Mutations in a minibinder designed against dihydrofolate reductase

A leucine on a β-strand, preceded by a proline-glycine-arginine loop, marks the site on dihydrofolate reductase considered here. Around it lie further loops, hydrophobic residues of neighbouring strands and the polar end of a helix. The binder is a helical protein of 71 residues. All structures and binding effects described below are computed, and none has been measured.

Target sequence: MKLALIVAASKNEVIGVNGEIPWHIPEDFKWFKEKTLGHPVIMGRKTWESIGRPLPGRLNIVVSSTMTRGHENIIVVPTLQAGIKLAEEQGAEKAFVIGGERMYHEARPWVNDIYLTQVDTLVEYTAGADVAKFPIRHQFPPVHWRLQSGVKGVTQAERNPGLGYELQHWVRR

Starting binder: MTDEEAMKIVEKQAGPMFRNILRKKGLKLTPEVEERLFKLLRYMLGDESKKFTDEQIREMVRIARRIIAKE

The predicted pose of the binder on its target:
């Protein structure tokens, strides 16, 4: 089984501020759905709580040592490794880590592919803000990772008019 | 439910995993494989599974396998 990360990050490697995404890019939601639909998705507890409901048409796996089993339409596992094993046992050829910051970091030894939406903005935040980051250059260095494809666009959303982005697929060398 | 409707549901909700399980089993629908695909499809449907009986979900599995085997 192959493991992928799927993530959207700003130029300064921000993926969230105070538990929220600091942009609105409907094209990224479509990309996310296209890549993940019909596959397992693996997430940490904070990401699960932020989503608030199971993603339809995907095997939802939540990594938490403290959550009880039996949540409707999700499967709770104690570790990322247990989540990866469960996805493989359920017949997955590919699974996606969808966040948050800790889960992306823990997934590094097993990742084969990165689906990165590079958002063409610098995100500003106060010194006290709860900031989640995806430091791709430090955790996934270009000497070991090759850009396989990139598709540039500009969001058509009214909330972020003219905001550029690039849908990138990175593969391990 | 028509064959087309059944296949559309299966493809949308579980297509990649459904196809991979079948491929690894040589496209054979033994009782074990049918049970596994039934549980997968019921799970992937989530709340939508309540719109169908278990037998209707099993019929969707059989229809989808038949269509995939002819591809």
């Amino acid at each position: 089984m192959k493991l992928a990360l799927i993530v959207a990050a700003s130029k300064n490697e921000v993926i969230g501020v105070n538990g929220e995404i600091p942009w609105h890019i409907p094209e990224d939601f479509k990309w996310f759905k296209e890549k993940t639909l019909g596959h397992p998705v693996i997430m940490g507890r904070k990401t699960w709580e932020s989503i608030g409901r199971p993603l339809p048409g995907r095997l939802n796996i939540v990594v938490s040592s403290t959550m009880t089993r039996g949540h409707e339409n999700i499967i709770v596992v104690p570790t990322l490794q247990a989540g990866i094993k469960l996805a493989e046992e359920q017949g997955a050829e590919k699974a996606f880590v969808i966040g948050g910051e800790r889960m992306y970091h823990e997934a590094r030894p097993w990742v084969n592919d990165i689906y990165l939406t590079q958002v063409d903005t610098l995100v500003e935040y106060t010194a006290g803000a709860d900031v989640a980051k995806f430091p791709i250059r430090h955790q996934f260095p270009p000497v070991h990772w090759r850009l396989q494809s990139g598709v540039k666009g500009v969001t058509q959303a009214e909330r972020n008019p003219g905001l550029g982005y690039e849908l990138q697929h990175w593969v391990r060398r | 439910m028509t064959d087309e409707e059944a296949m559309k549901i299966v493809e949308k909700q579980a297509g990649p995993m459904f196809r991979n399980i079948l491929r690894k089993k040589g496209l054979k629908l033994t009782p074990e494989v049918e049970e596994r695909l039934f549980k997968l499809l019921r799970y992937m449907l989530g709340d939508e599974s309540k719109k169908f009986t278990d037998e209707q979900i099993r019929e969707m599995v059989r229809i989808a396998r038949r269509i995939i085997a002819k591809e």

The starting binder has no reliable predicted position on the target. Each variant is made from, and compared with, the parent sequence, meaning the best design up to that point. All mutations are in the binder.

(1) Arg36His with Met44Gln, both in helix 3, comes out behind in the prediction. The pair replaces a long cationic side chain with a mostly neutral ring and a hydrophobic one with an amide. Neither sequence docks reliably, so contacts cannot explain the difference.

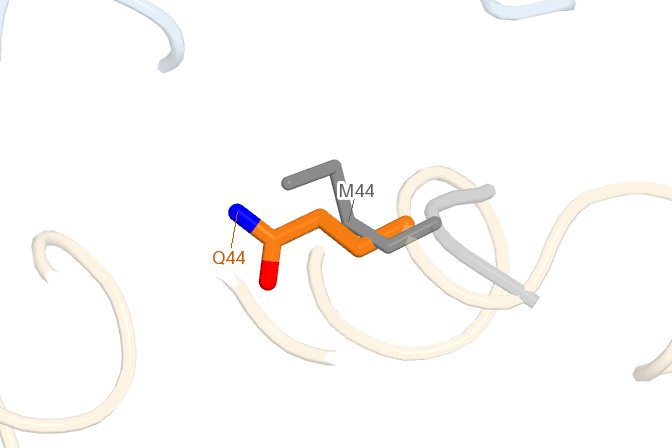
Met44Gln, with the old binder overlaid on the new pose and the old side chain gray and the new orange; target residues, blue in these close-ups, are too distant to be drawn. In every panel, a dashed line is a polar contact in that particular model; a bond that most other predictions lack is treated as absent in the text.

(2) Tyr43Ala also falls behind the parent sequence. Cutting this helix 3 aromatic down to a methyl group removes surface that could pack against a partner, but the binder's position is uncertain both before and after.

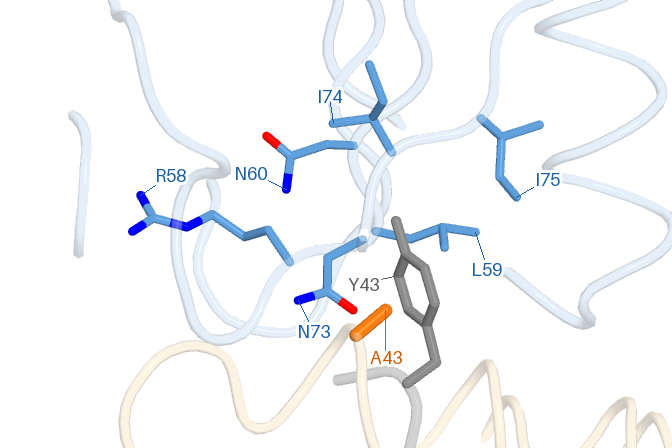
Tyr43Ala, shown with target residues including Leu59, Asn73 and Ile75.

(3) With Gln13Ser in helix 1, the variant comes out behind. Serine is shorter than glutamine and less favourable in a helix, although without a dependable pose the cause remains open.

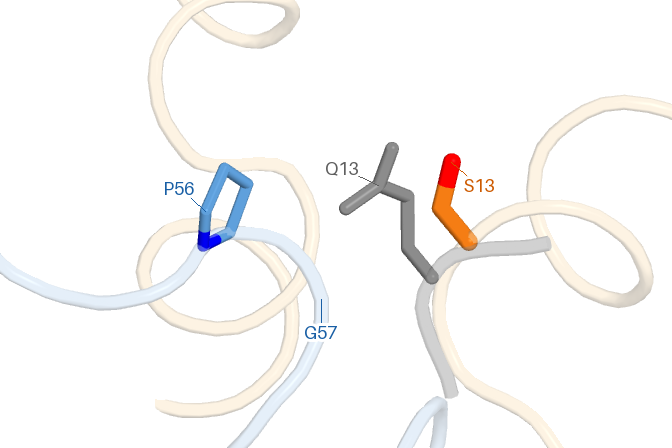
Tyr-free view aside, this is Gln13Ser with target Pro56 and Gly57.

(4) Lys12Tyr in helix 1 and Asp47Glu in helix 4 together trail in the prediction. One trades a positive charge for an aromatic ring, and the other lengthens an acidic side chain. There is still no credible complex to interpret, and the starting binder remains the parent sequence.

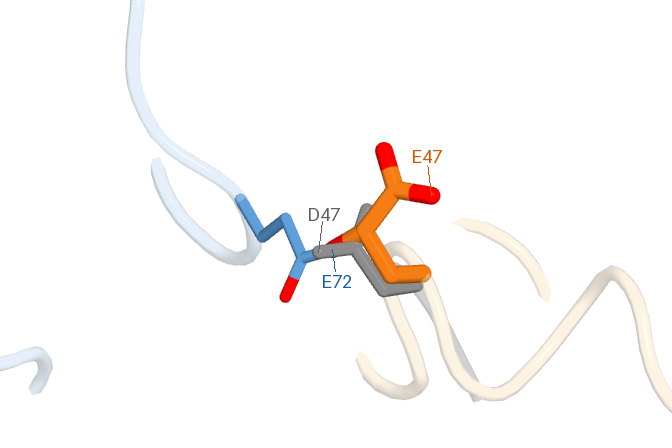
Asp47Glu and target Glu72, with the old binder overlaid on the new pose.

(5) Tyr43Leu, combined with Phe52Tyr in a loop, comes out ahead. A defined pose now appears, in which Leu43 packs against target Leu59, Asn73 and Ile75, while Tyr52 makes no lasting contact with the target. A medium-sized aliphatic side chain plausibly suits this largely hydrophobic patch better than tyrosine or alanine, though an indirect contribution from Tyr52 cannot be excluded. Both mutations enter the parent sequence.

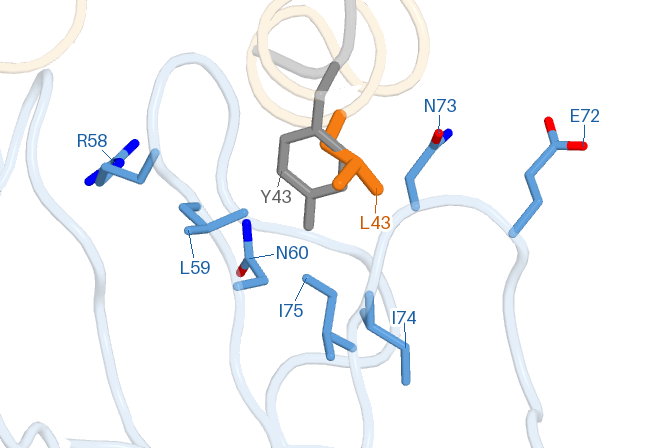
Tyr43Leu, shown with target residues including Leu59, Asn73 and Ile75.

(6) Leu43Gln puts the design behind. The packing against target Leu59, Asn73 and Ile75 gives way to an uncertain pose. Because glutamine is similar to leucine in size but polar, the result suggests that this position needs hydrophobic character as well as a suitable volume.

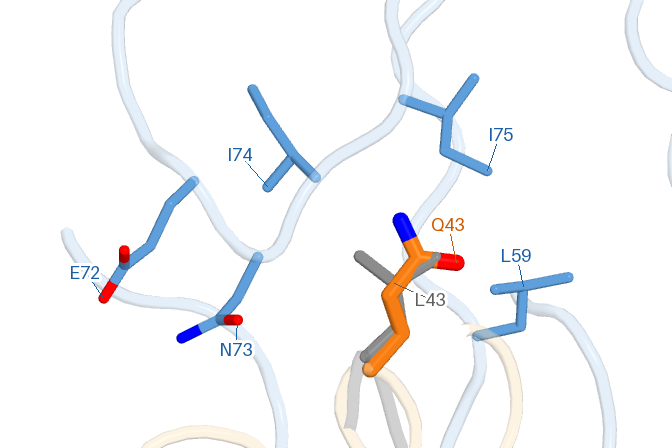
Leu43Gln beside target Leu59 and the stretch from Glu72 to Ile75.

(7) The Met44Asn variant comes out far behind. In the parent sequence, Met44 lies against target Gly38 and Arg58, and its backbone forms a hydrogen bond with that of Gly57. With asparagine the binder no longer docks reliably. A short amide probably cannot reproduce the packing that holds the two backbones together.

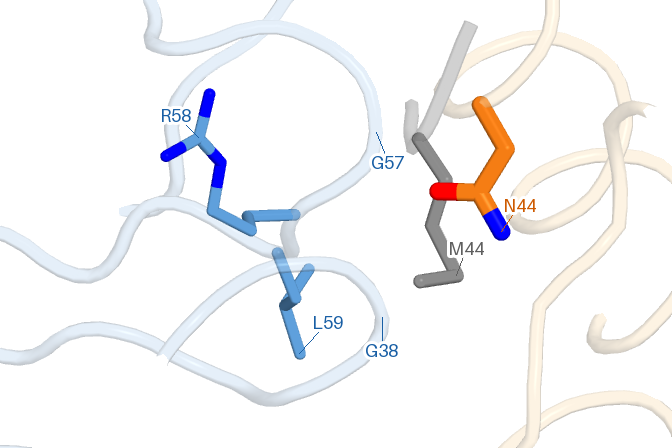
Met44Asn with target Gly38, Gly57, Arg58 and Leu59.

(8) Met17Trp, in helix 2, lands far behind in the prediction. Met17 rests against target Pro40, Leu59 and Ala92 and makes a backbone-to-backbone hydrogen bond with Gly38, whereas the tryptophan variant has no settled pose. The rigid indole is presumably a poor fit for a space into which methionine can bend.

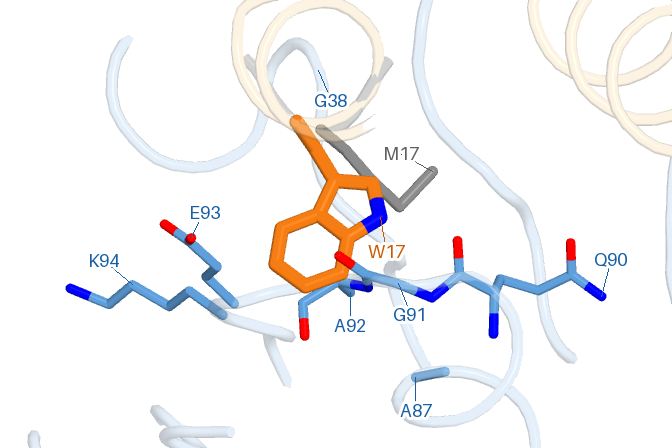
Met17Trp with target residues including Gly38 and Gln90 to Glu93, the variant overlaid on the earlier design's pose.

(9) Lys12Phe together with Met17Phe likewise comes out far behind, and the defined pose is lost. Lys12 only grazes target Leu37, while Met17 makes the closer contacts just described. A second aromatic misfit at position 17 is therefore the likelier cause, but the two mutations are not tested separately.

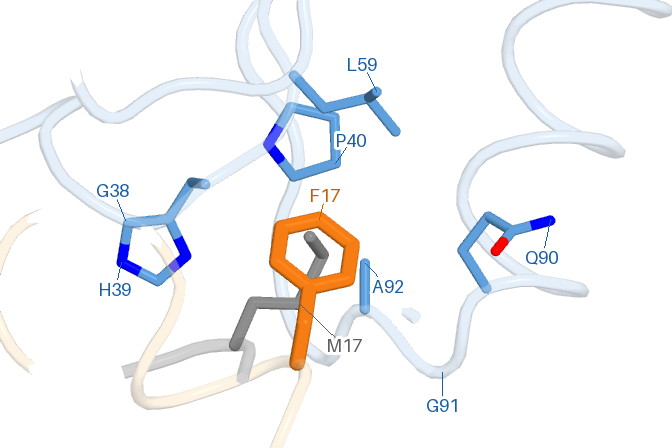
Met17Phe with target residues including Pro40, Leu59 and Ala92.

(10) Asn20Lys in helix 2 and Leu40Pro in helix 3 leave the variant far behind. In the parent sequence Asn20 hydrogen-bonds to target Glu93 and Leu40 packs against target Leu59; after the change, no position on the target is reliable. Proline is likely to disrupt the helix, and lysine, despite a charge complementary to glutamate, may be too long to replace the amide. Either could be responsible.

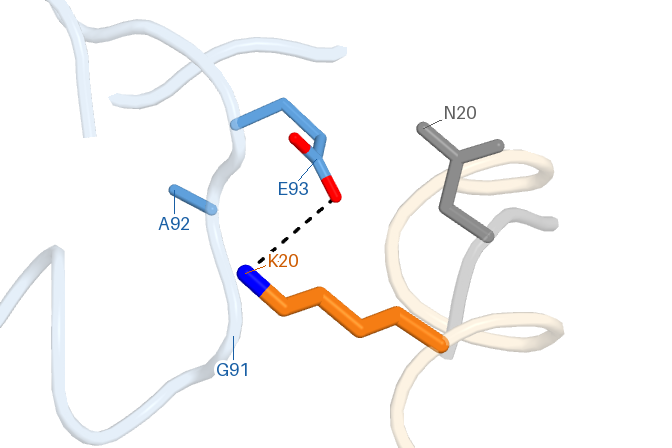
Asn20Lys beside target Gly91, Ala92 and Glu93.

(11) Pro16Met in helix 2, paired with Arg36Gln, moves ahead in the prediction. Pro16 packs against target Gly38 and His39, whereas Met16 just brushes Gly91 and Glu93. Neither residue at position 36 makes a persistent contact. Elsewhere the interface shifts: binder Met1, Ile9 and Val10 come against target Leu37, and Met17 gives up Gly38, Pro40 and Leu59. Removing a proline may let helix 2 settle differently, but the contacts do not show which mutation brings the gain. Both are carried forward.

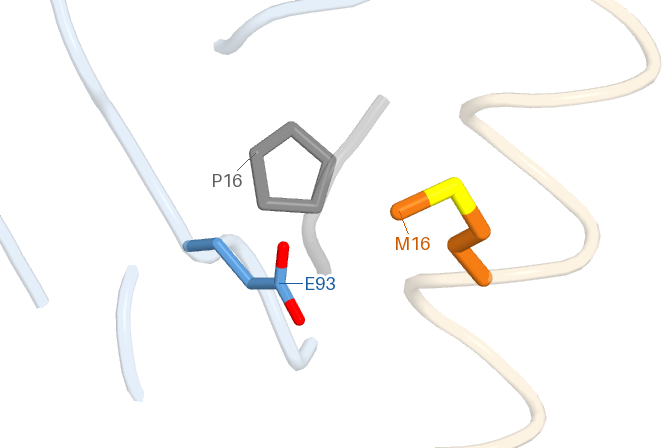
Pro16Met and target Glu93, with the old binder overlaid on the new pose.

(12) Met17Leu comes out far behind. Met17, which now lies against target Gln90, Gly91 and Ala92, is replaced by a residue of similar size and hydrophobicity, yet the pose becomes uncertain. Taken with the aromatic substitutions, this suggests that the site selects for shape, favouring a flexible, unbranched chain.

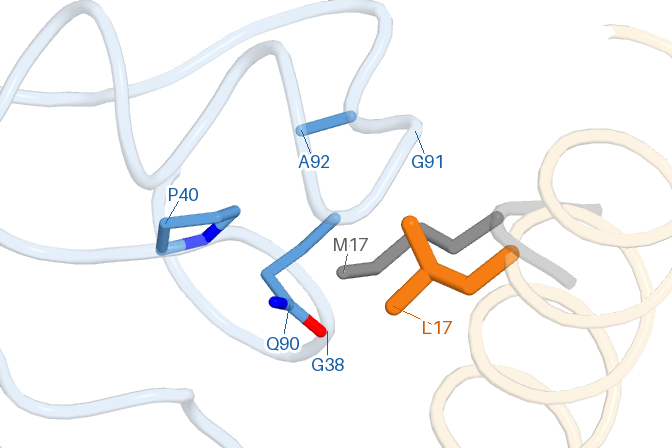
Met17Leu with target Gly38, Pro40 and Gln90 to Ala92.

(13) Gln13Leu puts the variant far ahead, and it becomes the parent sequence. Gln13 packs against target Gly38, while Leu13 only skims Gly38 and Gly57, so direct contact hardly explains the gain. Elsewhere, Met16 settles against target Glu93, Met17 regains Pro40, and Gln36 forms a hydrogen bond to the backbone of Glu89, as binder Met1, Ile9 and Val10 leave Leu37. Leucine may act indirectly, steadying the binder's helices in an arrangement that fits the site better.

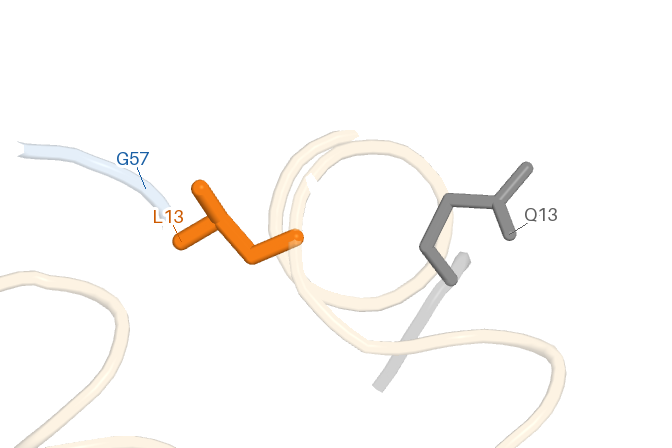
Gln13Leu and target Gly57, with the old binder overlaid on the new pose.

(14) With Met44Leu, the prediction places the variant far behind. The binder stays docked and Leu44 still packs against target Arg58 and Leu59, but methionine's contact with Gly38 and the backbone hydrogen bond with Gly57 both disappear. Hydrophobicity alone appears insufficient: like the polar substitutions here, branched leucine seems unable to match methionine's fit between the two loops.

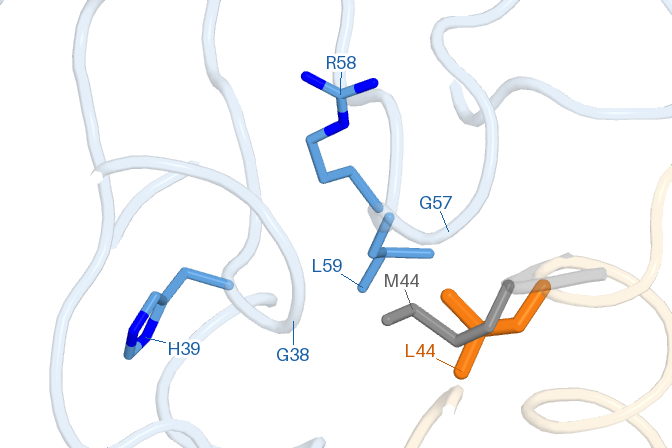
Met44Leu with target Gly38, His39 and Gly57 to Leu59.

(15) Met16Arg with Met44Ser comes out far behind. The packing of Met16 on target Glu93 and of Met44 on Gly38, Arg58 and Leu59 is lost along with any reliable pose. Arginine could in principle pair with the glutamate, but its effect cannot be separated from that of a small, polar serine at a position already shown to be sensitive.

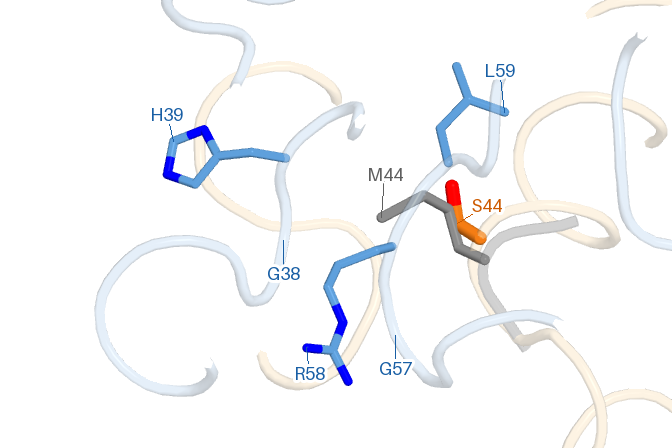
Met44Ser with target Gly38, His39 and Gly57 to Leu59, the variant overlaid on the earlier design's pose.

The best design is variant 13, which carries Gln13Leu, Pro16Met, Arg36Gln, Tyr43Leu and Phe52Tyr. It comes out far ahead of the starting binder in the prediction, and its interface is modelled with confidence.

Final binder: MTDEEAMKIVEKLAGMMFRNILRKKGLKLTPEVEEQLFKLLRLMLGDESKKYTDEQIREMVRIARRIIAKE

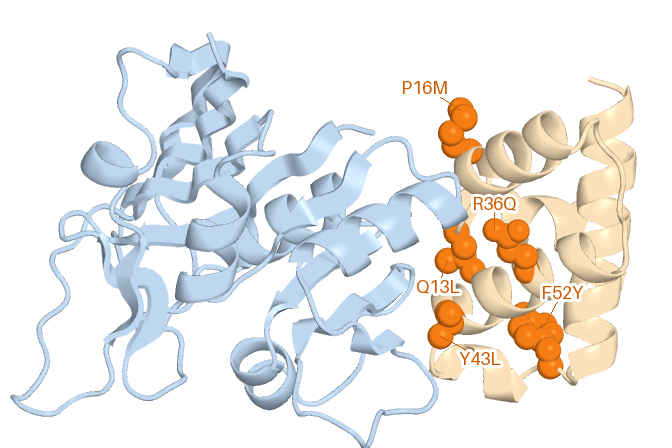
The final complex, with the target pale blue, the binder pale orange and the side chains that differ from the start as orange spheres.

The predictions favour a binder that covers target Leu59 with aliphatic side chains from helix 3. Binder Leu40, Leu43 and Met44 all meet this residue, with Leu43 extending to Asn73 and Ile75, and Met44 reaching Gly38 and Arg58 while its backbone bonds to Gly57. From helix 2, the favoured design places a flexible methionine at position 17 against target Pro40 and Gln90 to Ala92, flanked by Met16 on Glu93 and Ile21 on Gln90. Neutral amides supply hydrogen bonds, from Asn20 to target Glu93 and the Gly91 backbone, and from Gln36 to the Glu89 backbone, although neither amide is tested alone. Leucine is preferred at position 13 despite its light contact. The models argue against aromatic or branched replacements for Met17, polar or branched replacements for Met44, a polar or very small residue at position 43 and, less certainly, proline within the contacting helices.